The target is the flagellar protein FliT from Pseudoalteromonas.

Target sequence: MMNKQQTDQKIQTLLQAMAKAIEEQQWQHIRHFDQQLMQILNEAKLAPWYPSWQSRVSELKGEYSHFLALINAQKNELQTRMQQHQKDRDGIIAYKQFTDGAR

Starting antibody Fv, numbered sequentially along each chain: VH: EVQLVESGGGLVKPGGSLKLSCAASGFTFSSFWMSWVRQTPEKRLEWVAMIYQDGSSTYYPDSVKGRFTISRDNAKNTLYLQMSSLRSEDTAMYYCARHNTFRGLNYWGQGTLVTVSA VL: DIQMTQSPASQSASLGESVTITCLASQTVRQSLAWYQQKPGKSPQLLIYAAEALQDGVPSRFSGSGSGTKFSFKISSLQAEDFVSYYCQQYRSNISTFGGGTKLEIK

Modelled complex:
Amino acid sequence: MMNKQQTDQKIQTLLQAMAKAIEEQQWQHIRHFDQQLMQILNEAKLAPWYPSWQSRVSELKGEYSHFLALINAQKNELQTRMQQHQKDRDGIIAYKQFTDGAR
Amino acid sequence: EVQLVESGGGLVKPGGSLKLSCAASGFTFSSFWMSWVRQTPEKRLEWVAMIYQDGSSTYYPDSVKGRFTISRDNAKNTLYLQMSSLRSEDTAMYYCARHNTFRGLNYWGQGTLVTVSA
Amino acid sequence: DIQMTQSPASQSASLGESVTITCLASQTVRQSLAWYQQKPGKSPQLLIYAAEALQDGVPSRFSGSGSGTKFSFKISSLQAEDFVSYYCQQYRSNISTFGGGTKLEIK
Repeated sequence: MMNKQQTDQKIQTLLQAMAKAIEEQQWQHIRHFDQQLMQILNEAKLAPWYPSWQSRVSELKGEYSHFLALINAQKNELQTRMQQHQKDRDGIIAYKQFTDGAR
Repeated sequence: EVQLVESGGGLVKPGGSLKLSCAASGFTFSSFWMSWVRQTPEKRLEWVAMIYQDGSSTYYPDSVKGRFTISRDNAKNTLYLQMSSLRSEDTAMYYCARHNTFRGLNYWGQGTLVTVSA
Repeated sequence: DIQMTQSPASQSASLGESVTITCLASQTVRQSLAWYQQKPGKSPQLLIYAAEALQDGVPSRFSGSGSGTKFSFKISSLQAEDFVSYYCQQYRSNISTFGGGTKLEIK
């Protein structure tokens, strides 16, 4: 089980990688990094140090919310580019589930 | 509560050297990119150095490159700026600042004054 | 280096009015732009990052817009405490640069 410092370092690295992936429009990498981030956050919630980390958690929630707003803007652009993919129900479902989970 | 406290400023003659320190508390220091930013007497802001969270990369503008060195000691939660070959145009308030995920500087110290004059 | 041209250098306005401050980048910075407020005798404080994202705790009367090379910062319904200095910053490149600043003065 990671300590608070190791957890925060991994979270920050993932957020930086996600920001770069958004900039470069590498959508598959964004989803991969977000899944890793959620796994780390779920593990952190079980740690004995988690209650003392609430100021940082509040900051992370704010940054993540803005991060999701940027992802949603990218998705609107990608949805226009993926109109032919609208015939592929799996792609549309995955896209919707991603946006709904981001809320 | 996030706190950044700069120290080490003072009066120095041209060509001299000075080392600034920034003590960090209230956050996991080793998770964040850090910068030094200076403000001239004319109130211009100038970014002067950035360092990655693990110290693996550093960046400088041409105005200070080769003369300034940013470093960090993550075990001591301290950021440093080694300044050498100081010039009168280096006179400024020097701020330590923490980057957020989007590289905006979301926390700043109160600054330490460096005056370079004969 | 990416040059940031901030205008105006100073601006007079009355309480309750709106003002717009502009920054022009010499080359694209996409959305890697921040806006700072600086009160006299204090260090700068982040208001907006990623061109449009409001920092937590910043009142909604502050807003940012733009991408690429042209960016705007707007204060709606000016309050007495807003008559201070403002700076933009690009951080697209590893060599970050600030605009020259705007001092906002009450008429």

All structures and binding effects described here are computed, and none has been measured.

## Mutant 1

The model suggests that heavy-chain T101V with light-chain V29I and Q31F leaves affinity lower than in the starting design, which remains the baseline. Thr101 contacts target Leu15 and hydrogen-bonds to Glu63, while Gln31 grazes Leu70 and Val29 has no steady partner. Valine keeps threonine's shape without its hydroxyl, but the mutant cannot be placed reliably, so the cause is unclear.

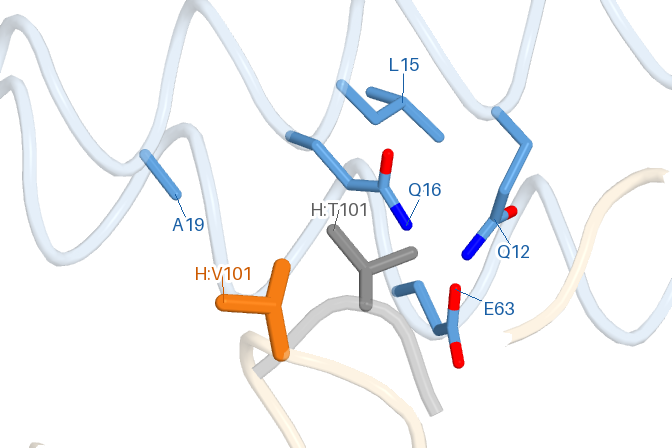
Heavy-chain T101V overlaid on the baseline pose near target Leu15 and Glu63, with the old side chain gray, the new one orange and target residues blue. The close-ups each come from a single predicted structure, whose polar contacts are dashed; only those that persist from model to model count as bonds in the text.

## Mutant 2

The grip of the heavy-chain T28Q, F102W and N106I mutant is predicted to loosen. In the baseline, Thr28 hydrogen-bonds to target Asp8, Asn106 bonds to Glu59, and Phe102 lies against His66, Phe67 and Leu70. The new pose is uncertain, though tryptophan may crowd its site and isoleucine's side chain cannot hydrogen-bond.

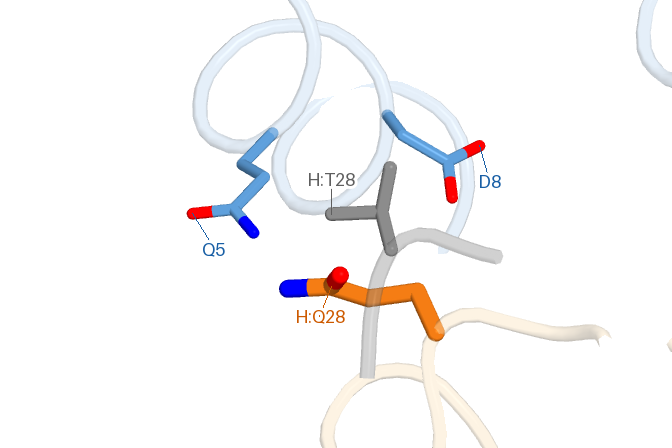
Heavy-chain T28Q beside target Gln5 and Asp8.

## Mutant 3

Status of heavy-chain Y52N and T101V with light-chain A53G: predicted affinity is diminished. Tyr52 has no stable target contact, whereas Ala53 rests on target His66. Glycine removes that methyl group and valine again removes Thr101's hydroxyl, but without a dependable pose neither can be blamed.

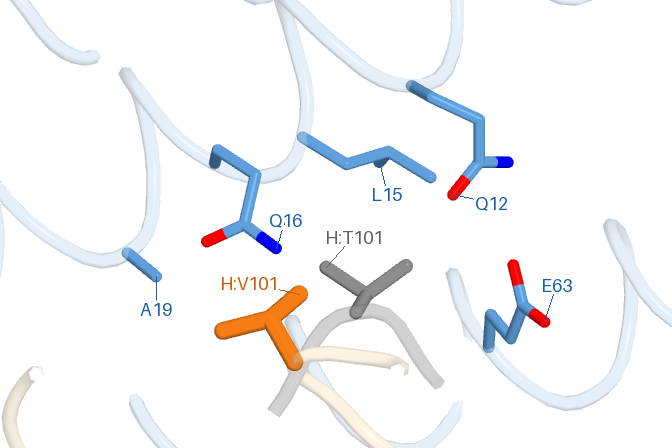
Heavy-chain T101V near target Gln12, Leu15 and Glu63.

## Mutant 4

For heavy-chain S31D, T101V and Y107L, modelled binding deteriorates sharply. Ser31 sits against target Gln9 and Gln12, and Tyr107 only brushes Glu59. An aspartate near target Asp8 could be repelled, although the mutant's contacts are unresolved.

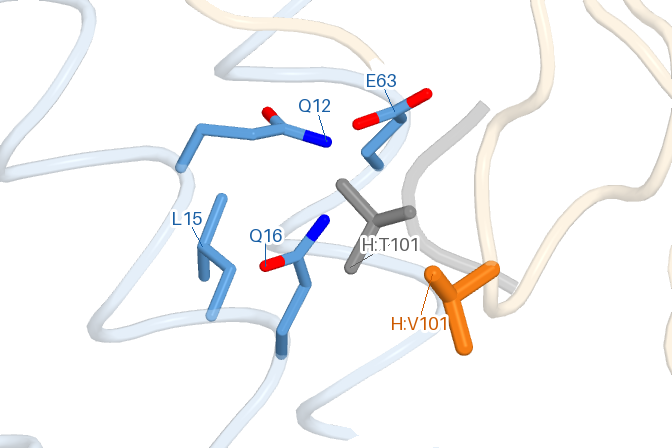
Heavy-chain T101V overlaid on the baseline pose near target Leu15 and Glu63.

## Mutant 5

Relative to the baseline, heavy-chain T101M, R103H and Y107N make the predicted interaction weaker. These CDR-H3 substitutions put a long, flexible side chain at 101 and replace the arginine that pairs with target Glu23. No clear binding mode emerges to show which matters.

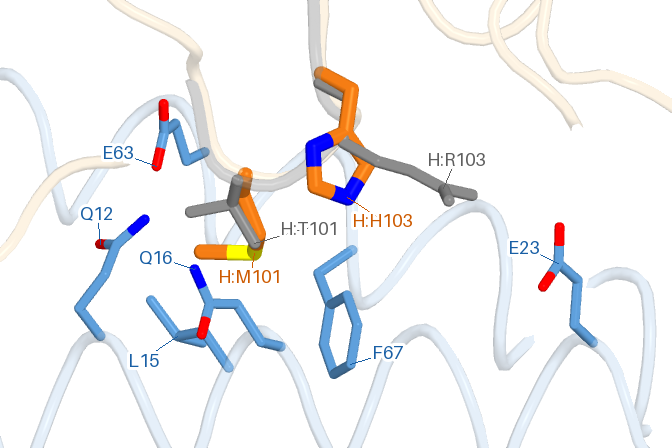
Heavy-chain T101M and R103H overlaid on the baseline pose near target Leu15, Glu23 and Glu63.

## Mutant 6

The model suggests that heavy-chain R103T and G104A with light-chain Y91T leave affinity much higher, and this mutant becomes the baseline. None of the new residues touches the target steadily. Arg103's salt bridge to target Glu23 disappears, but light-chain Arg30 forms one in place of its bond to that residue's backbone. Heavy-chain Phe102 loses contact with Leu70. These changes do not explain so large a gain, which may reflect loop conformation.

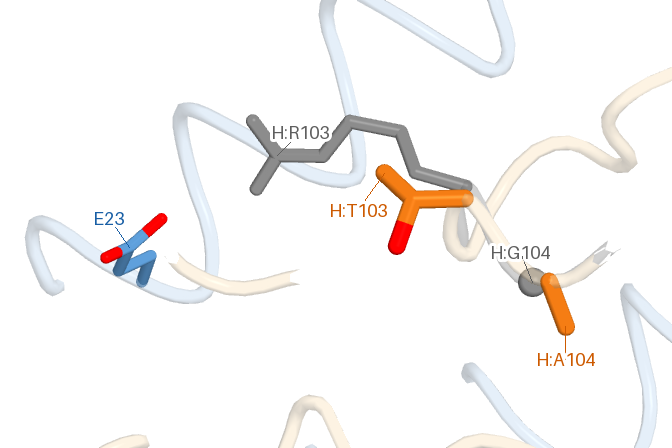
Heavy-chain R103T and G104A with target Glu23.

## Mutant 7

The computed grip of the heavy-chain S30D, F32H and F102Y mutant loosens greatly. In the baseline, Ser30 hydrogen-bonds to target Gln9, Phe32 lies against Gln12 and Arg56, and Phe102 meets Glu63, His66 and Phe67. All three become more polar, with aspartate adding charge near target Asp8, but the uncertain pose leaves their separate effects unknown.

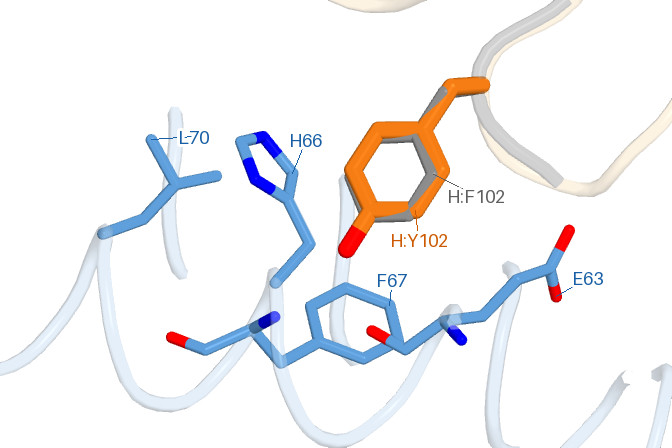
Heavy-chain F102Y overlaid on the baseline pose near target Glu63, His66, Phe67 and Leu70.

## Mutant 8

Status of heavy-chain T28N and R98Y with light-chain Y49S: predicted affinity is greatly diminished. Thr28 bonds to target Asp8, Arg98 forms a salt bridge with Glu59, and framework Tyr49 skims Gly62, Glu63 and His66. The mutant has no trustworthy pose, though tyrosine's inability to pair charges with Glu59 may contribute.

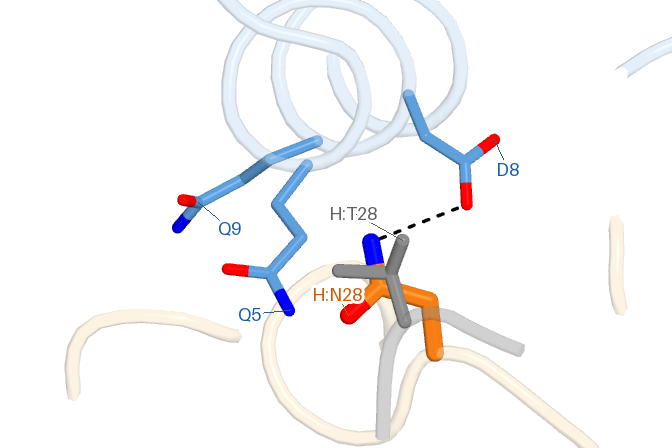
Heavy-chain T28N beside target Gln5, Asp8 and Gln9.

## Mutant 9

For heavy-chain R98Y and N106Y with light-chain D56T, predicted binding deteriorates steeply. Both baseline partners of target Glu59 become bulky aromatics, and the aspartate that bonds to Ser58 is replaced. Disruption around Glu59 is a plausible cause, but the new contacts cannot be established.

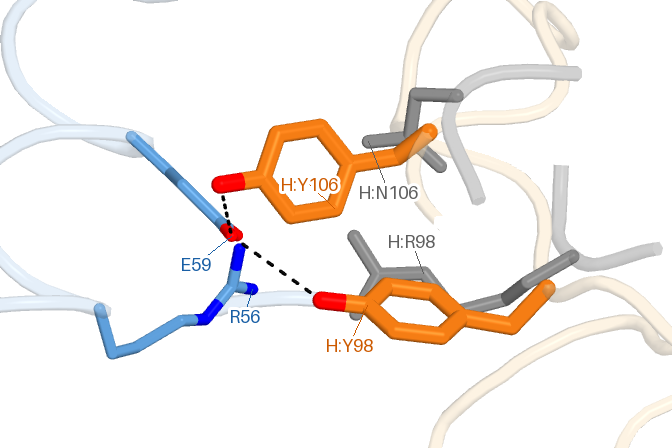
Heavy-chain N106Y and R98Y near target Arg56 and Glu59.

## Mutant 10

Relative to the baseline, heavy-chain T101V and F102Y with light-chain Q31F make the predicted interaction stronger, and all three carry forward. Val101 gives up threonine's hydrogen bonds to target Gln12 and Glu63 and nestles against Leu15, Gln16 and Glu63. Tyr102 keeps phenylalanine's contacts, adds Ala19 and Leu70, and hydrogen-bonds to the backbone of Glu63 and Phe67. Phe31 covers Ile22, Glu23 and Leu70, where glutamine hardly reached the target. Elsewhere, heavy-chain Ser31 gains a bond to Asp8, while light-chain Arg30 loses its Glu23 salt bridge and light-chain Asp56 its Ser58 bond.

Fuller coverage of the hydrophobic patch probably helps. Each substitution has also appeared in a mutant predicted to bind less well, so context appears to matter.

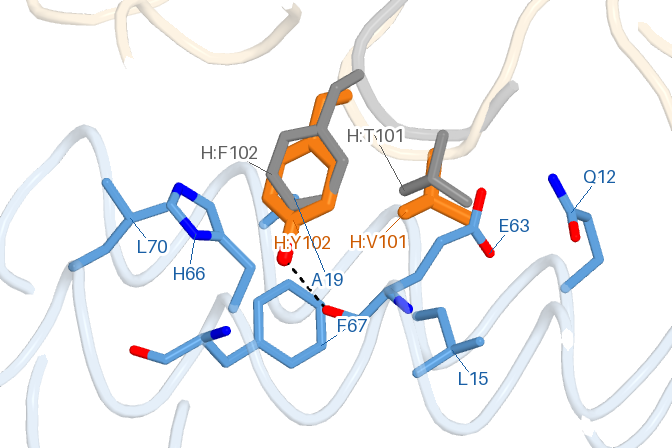
Heavy-chain T101V and F102Y among target Leu15, Ala19, Glu63, His66, Phe67 and Leu70.

## Mutant 11

The model suggests that heavy-chain T28Q and F32H with light-chain Y49H leave affinity far lower. Gln28 keeps threonine's contacts and adds a bond to the target Gln5 backbone, and His49 settles against His66. However, His32 only grazes Gln12 and Arg56, which phenylalanine covered, and heavy-chain Asn106 loses its bond to Glu59. These losses may outweigh the additions.

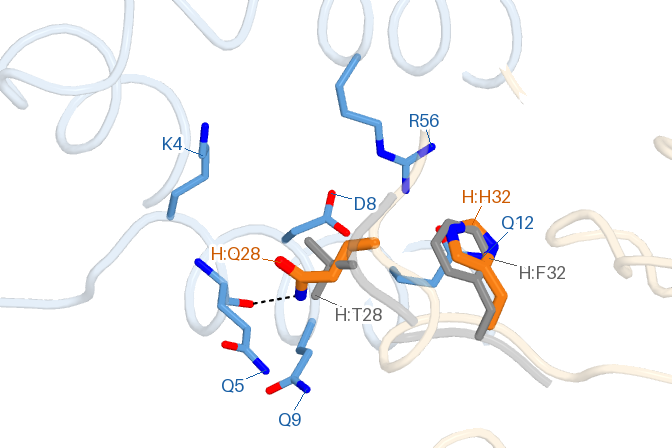
Heavy-chain T28Q and F32H near target Gln5, Asp8, Gln12 and Arg56.

## Mutant 12

The grip of the mutant combining heavy-chain Y102G with light-chain R30Y and Y49F is predicted to loosen drastically. Glycine removes the ring spanning target Ala19, His66, Phe67 and Leu70, and Tyr30 cannot reproduce arginine's salt bridge, currently with Glu24. Tyr49 makes only light contact. The pose is unresolved, but the first two changes are the likelier causes.

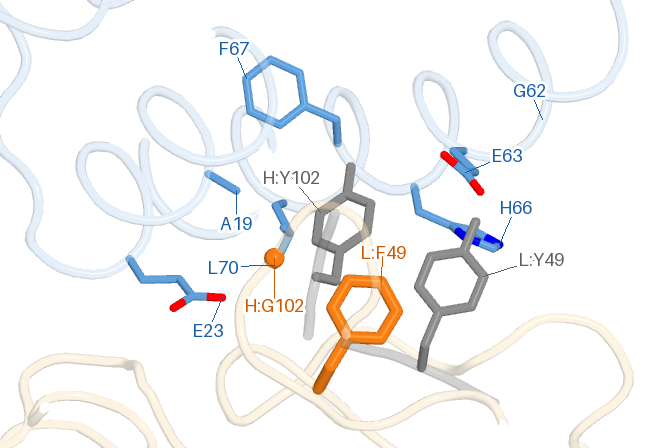
Heavy-chain Y102G and light-chain Y49F near target Gly62, Glu63, His66, Phe67 and Leu70.

## Mutant 13

Status of heavy-chain Y52K with light-chain V29I and A53G: predicted affinity is improved, making this the baseline. Lys52, like tyrosine, has no steady target contact, and Ile29, like valine, just brushes target Glu23. Gly53 trades alanine's packing against His66 for a backbone hydrogen bond to it. In the heavy chain, Asn100 gains contact with Glu63, and Val101 bonds to Glu63 through its backbone and exchanges Gln16 for Phe67. A closer fit along this helix may explain the gain, though no substitution is tested alone.

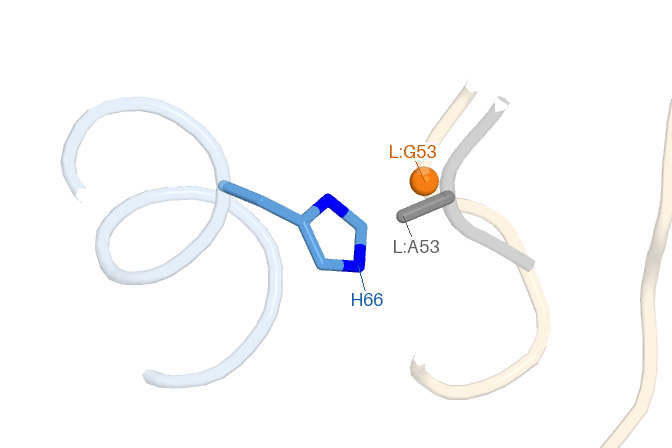
Light-chain A53G beside target His66.

## Mutant 14

For heavy-chain S30Y and W33N with light-chain G53H, computed binding deteriorates markedly. Tyr30 spreads over target Gln5, Asp8 and Gln9 and bonds to Gln9 through its backbone, but neighboring Ser31 loses its Gln9 contacts. His53 reaches Ala69 and Leu70 and gives up the bond to His66. Asn33, like tryptophan, scarcely meets Gln16. The larger side chains may displace useful contacts, and losing tryptophan could unsettle the loop.

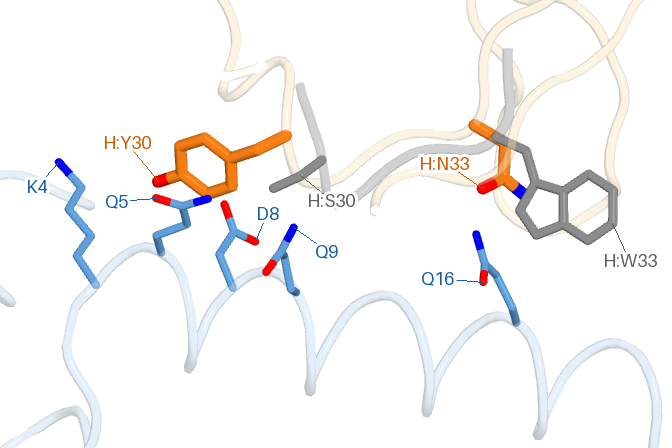
Heavy-chain S30Y and W33N near target Gln5, Asp8, Gln9 and Gln16.

## Mutant 15

Relative to the baseline, heavy-chain S31R and F32Y with light-chain F31P make the predicted interaction much weaker. Ser31 fits against target Asp8, Gln9 and Gln12, where arginine may be too large, and Phe32 gains a hydroxyl beside Gln12 and Arg56. Proline removes the ring covering Ile22 and Leu70. With no reliable pose, these effects cannot be separated.

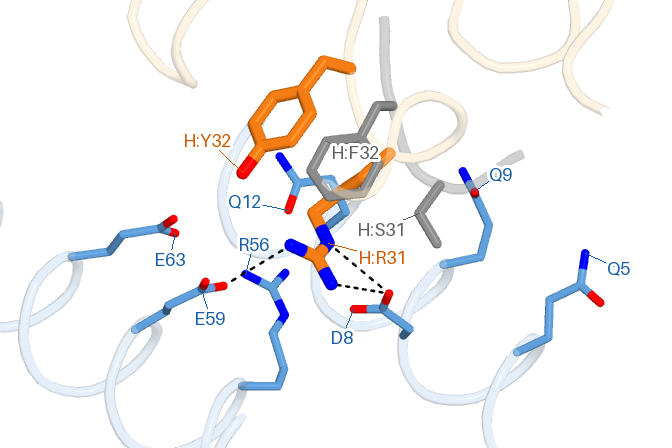
Heavy-chain S31R and F32Y near target Asp8, Gln9, Gln12 and Arg56.

## Mutant 16

The model suggests that heavy-chain R98K with light-chain A50V and G53L leaves affinity far lower. Ala50 and Gly53 both bond to target His66 through their backbones, an approach that larger side chains could obstruct. Lysine keeps Arg98's charge but may meet Glu59 differently. The mutant's placement is too uncertain to confirm either idea.

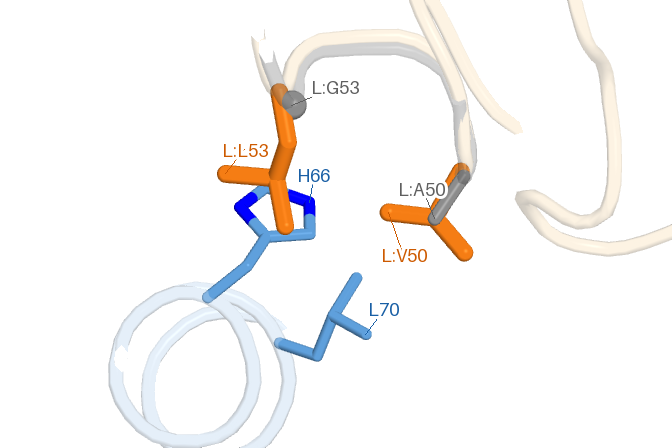
Light-chain G53L and A50V overlaid on the baseline pose near target His66 and Leu70.

## Final design and target preferences

Mutant 13 is the best overall, with a confidently modelled interface and far stronger predicted binding than the start. It carries heavy-chain Y52K, T101V, F102Y, R103T and G104A, and light-chain V29I, Q31F, A53G and Y91T.

Final sequence: VH: EVQLVESGGGLVKPGGSLKLSCAASGFTFSSFWMSWVRQTPEKRLEWVAMIKQDGSSTYYPDSVKGRFTISRDNAKNTLYLQMSSLRSEDTAMYYCARHNVYTALNYWGQGTLVTVSA VL: DIQMTQSPASQSASLGESVTITCLASQTIRFSLAWYQQKPGKSPQLLIYAAEGLQDGVPSRFSGSGSGTKFSFKISSLQAEDFVSYYCQQTRSNISTFGGGTKLEIK

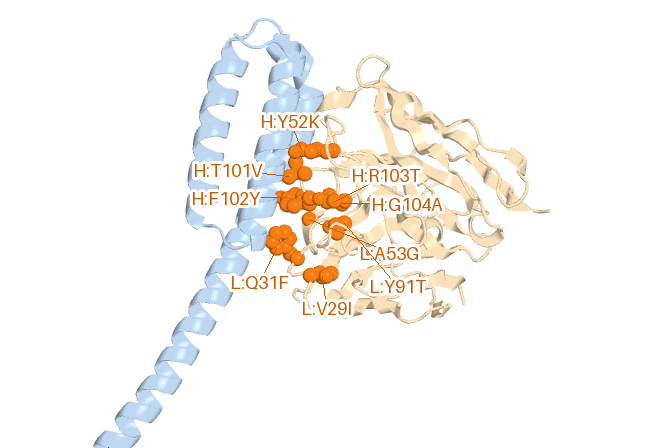
The final complex, with the target pale blue, the binder pale orange and side chains that differ from the start as orange spheres.

Because substitutions come in groups, preferences at single positions are inferences. The predictions favor covering target Leu15, Ala19, Ile22, Phe67 and Leu70 with heavy-chain Val101 and Tyr102 and light-chain Phe31 together. They also favor small residues at light-chain 50 and 53, whose backbones bond to His66.

Around this core, the favored design holds target Glu59 with heavy-chain Arg98 and Asn106, and Glu23 and Glu24 with light-chain Arg30, Ser32 and Arg92, so heavy-chain 103 needs no positive charge. Along target Gln5 to Gln12, it keeps small hydroxyl-bearing residues at heavy-chain 28, 30 and 31, followed by Phe32. The predictions argue against bulk or charge at heavy-chain 30 and 31, large side chains at light-chain 50 and 53, replacing the partners of Glu59, and stripping the aromatic rings from the hydrophobic patch.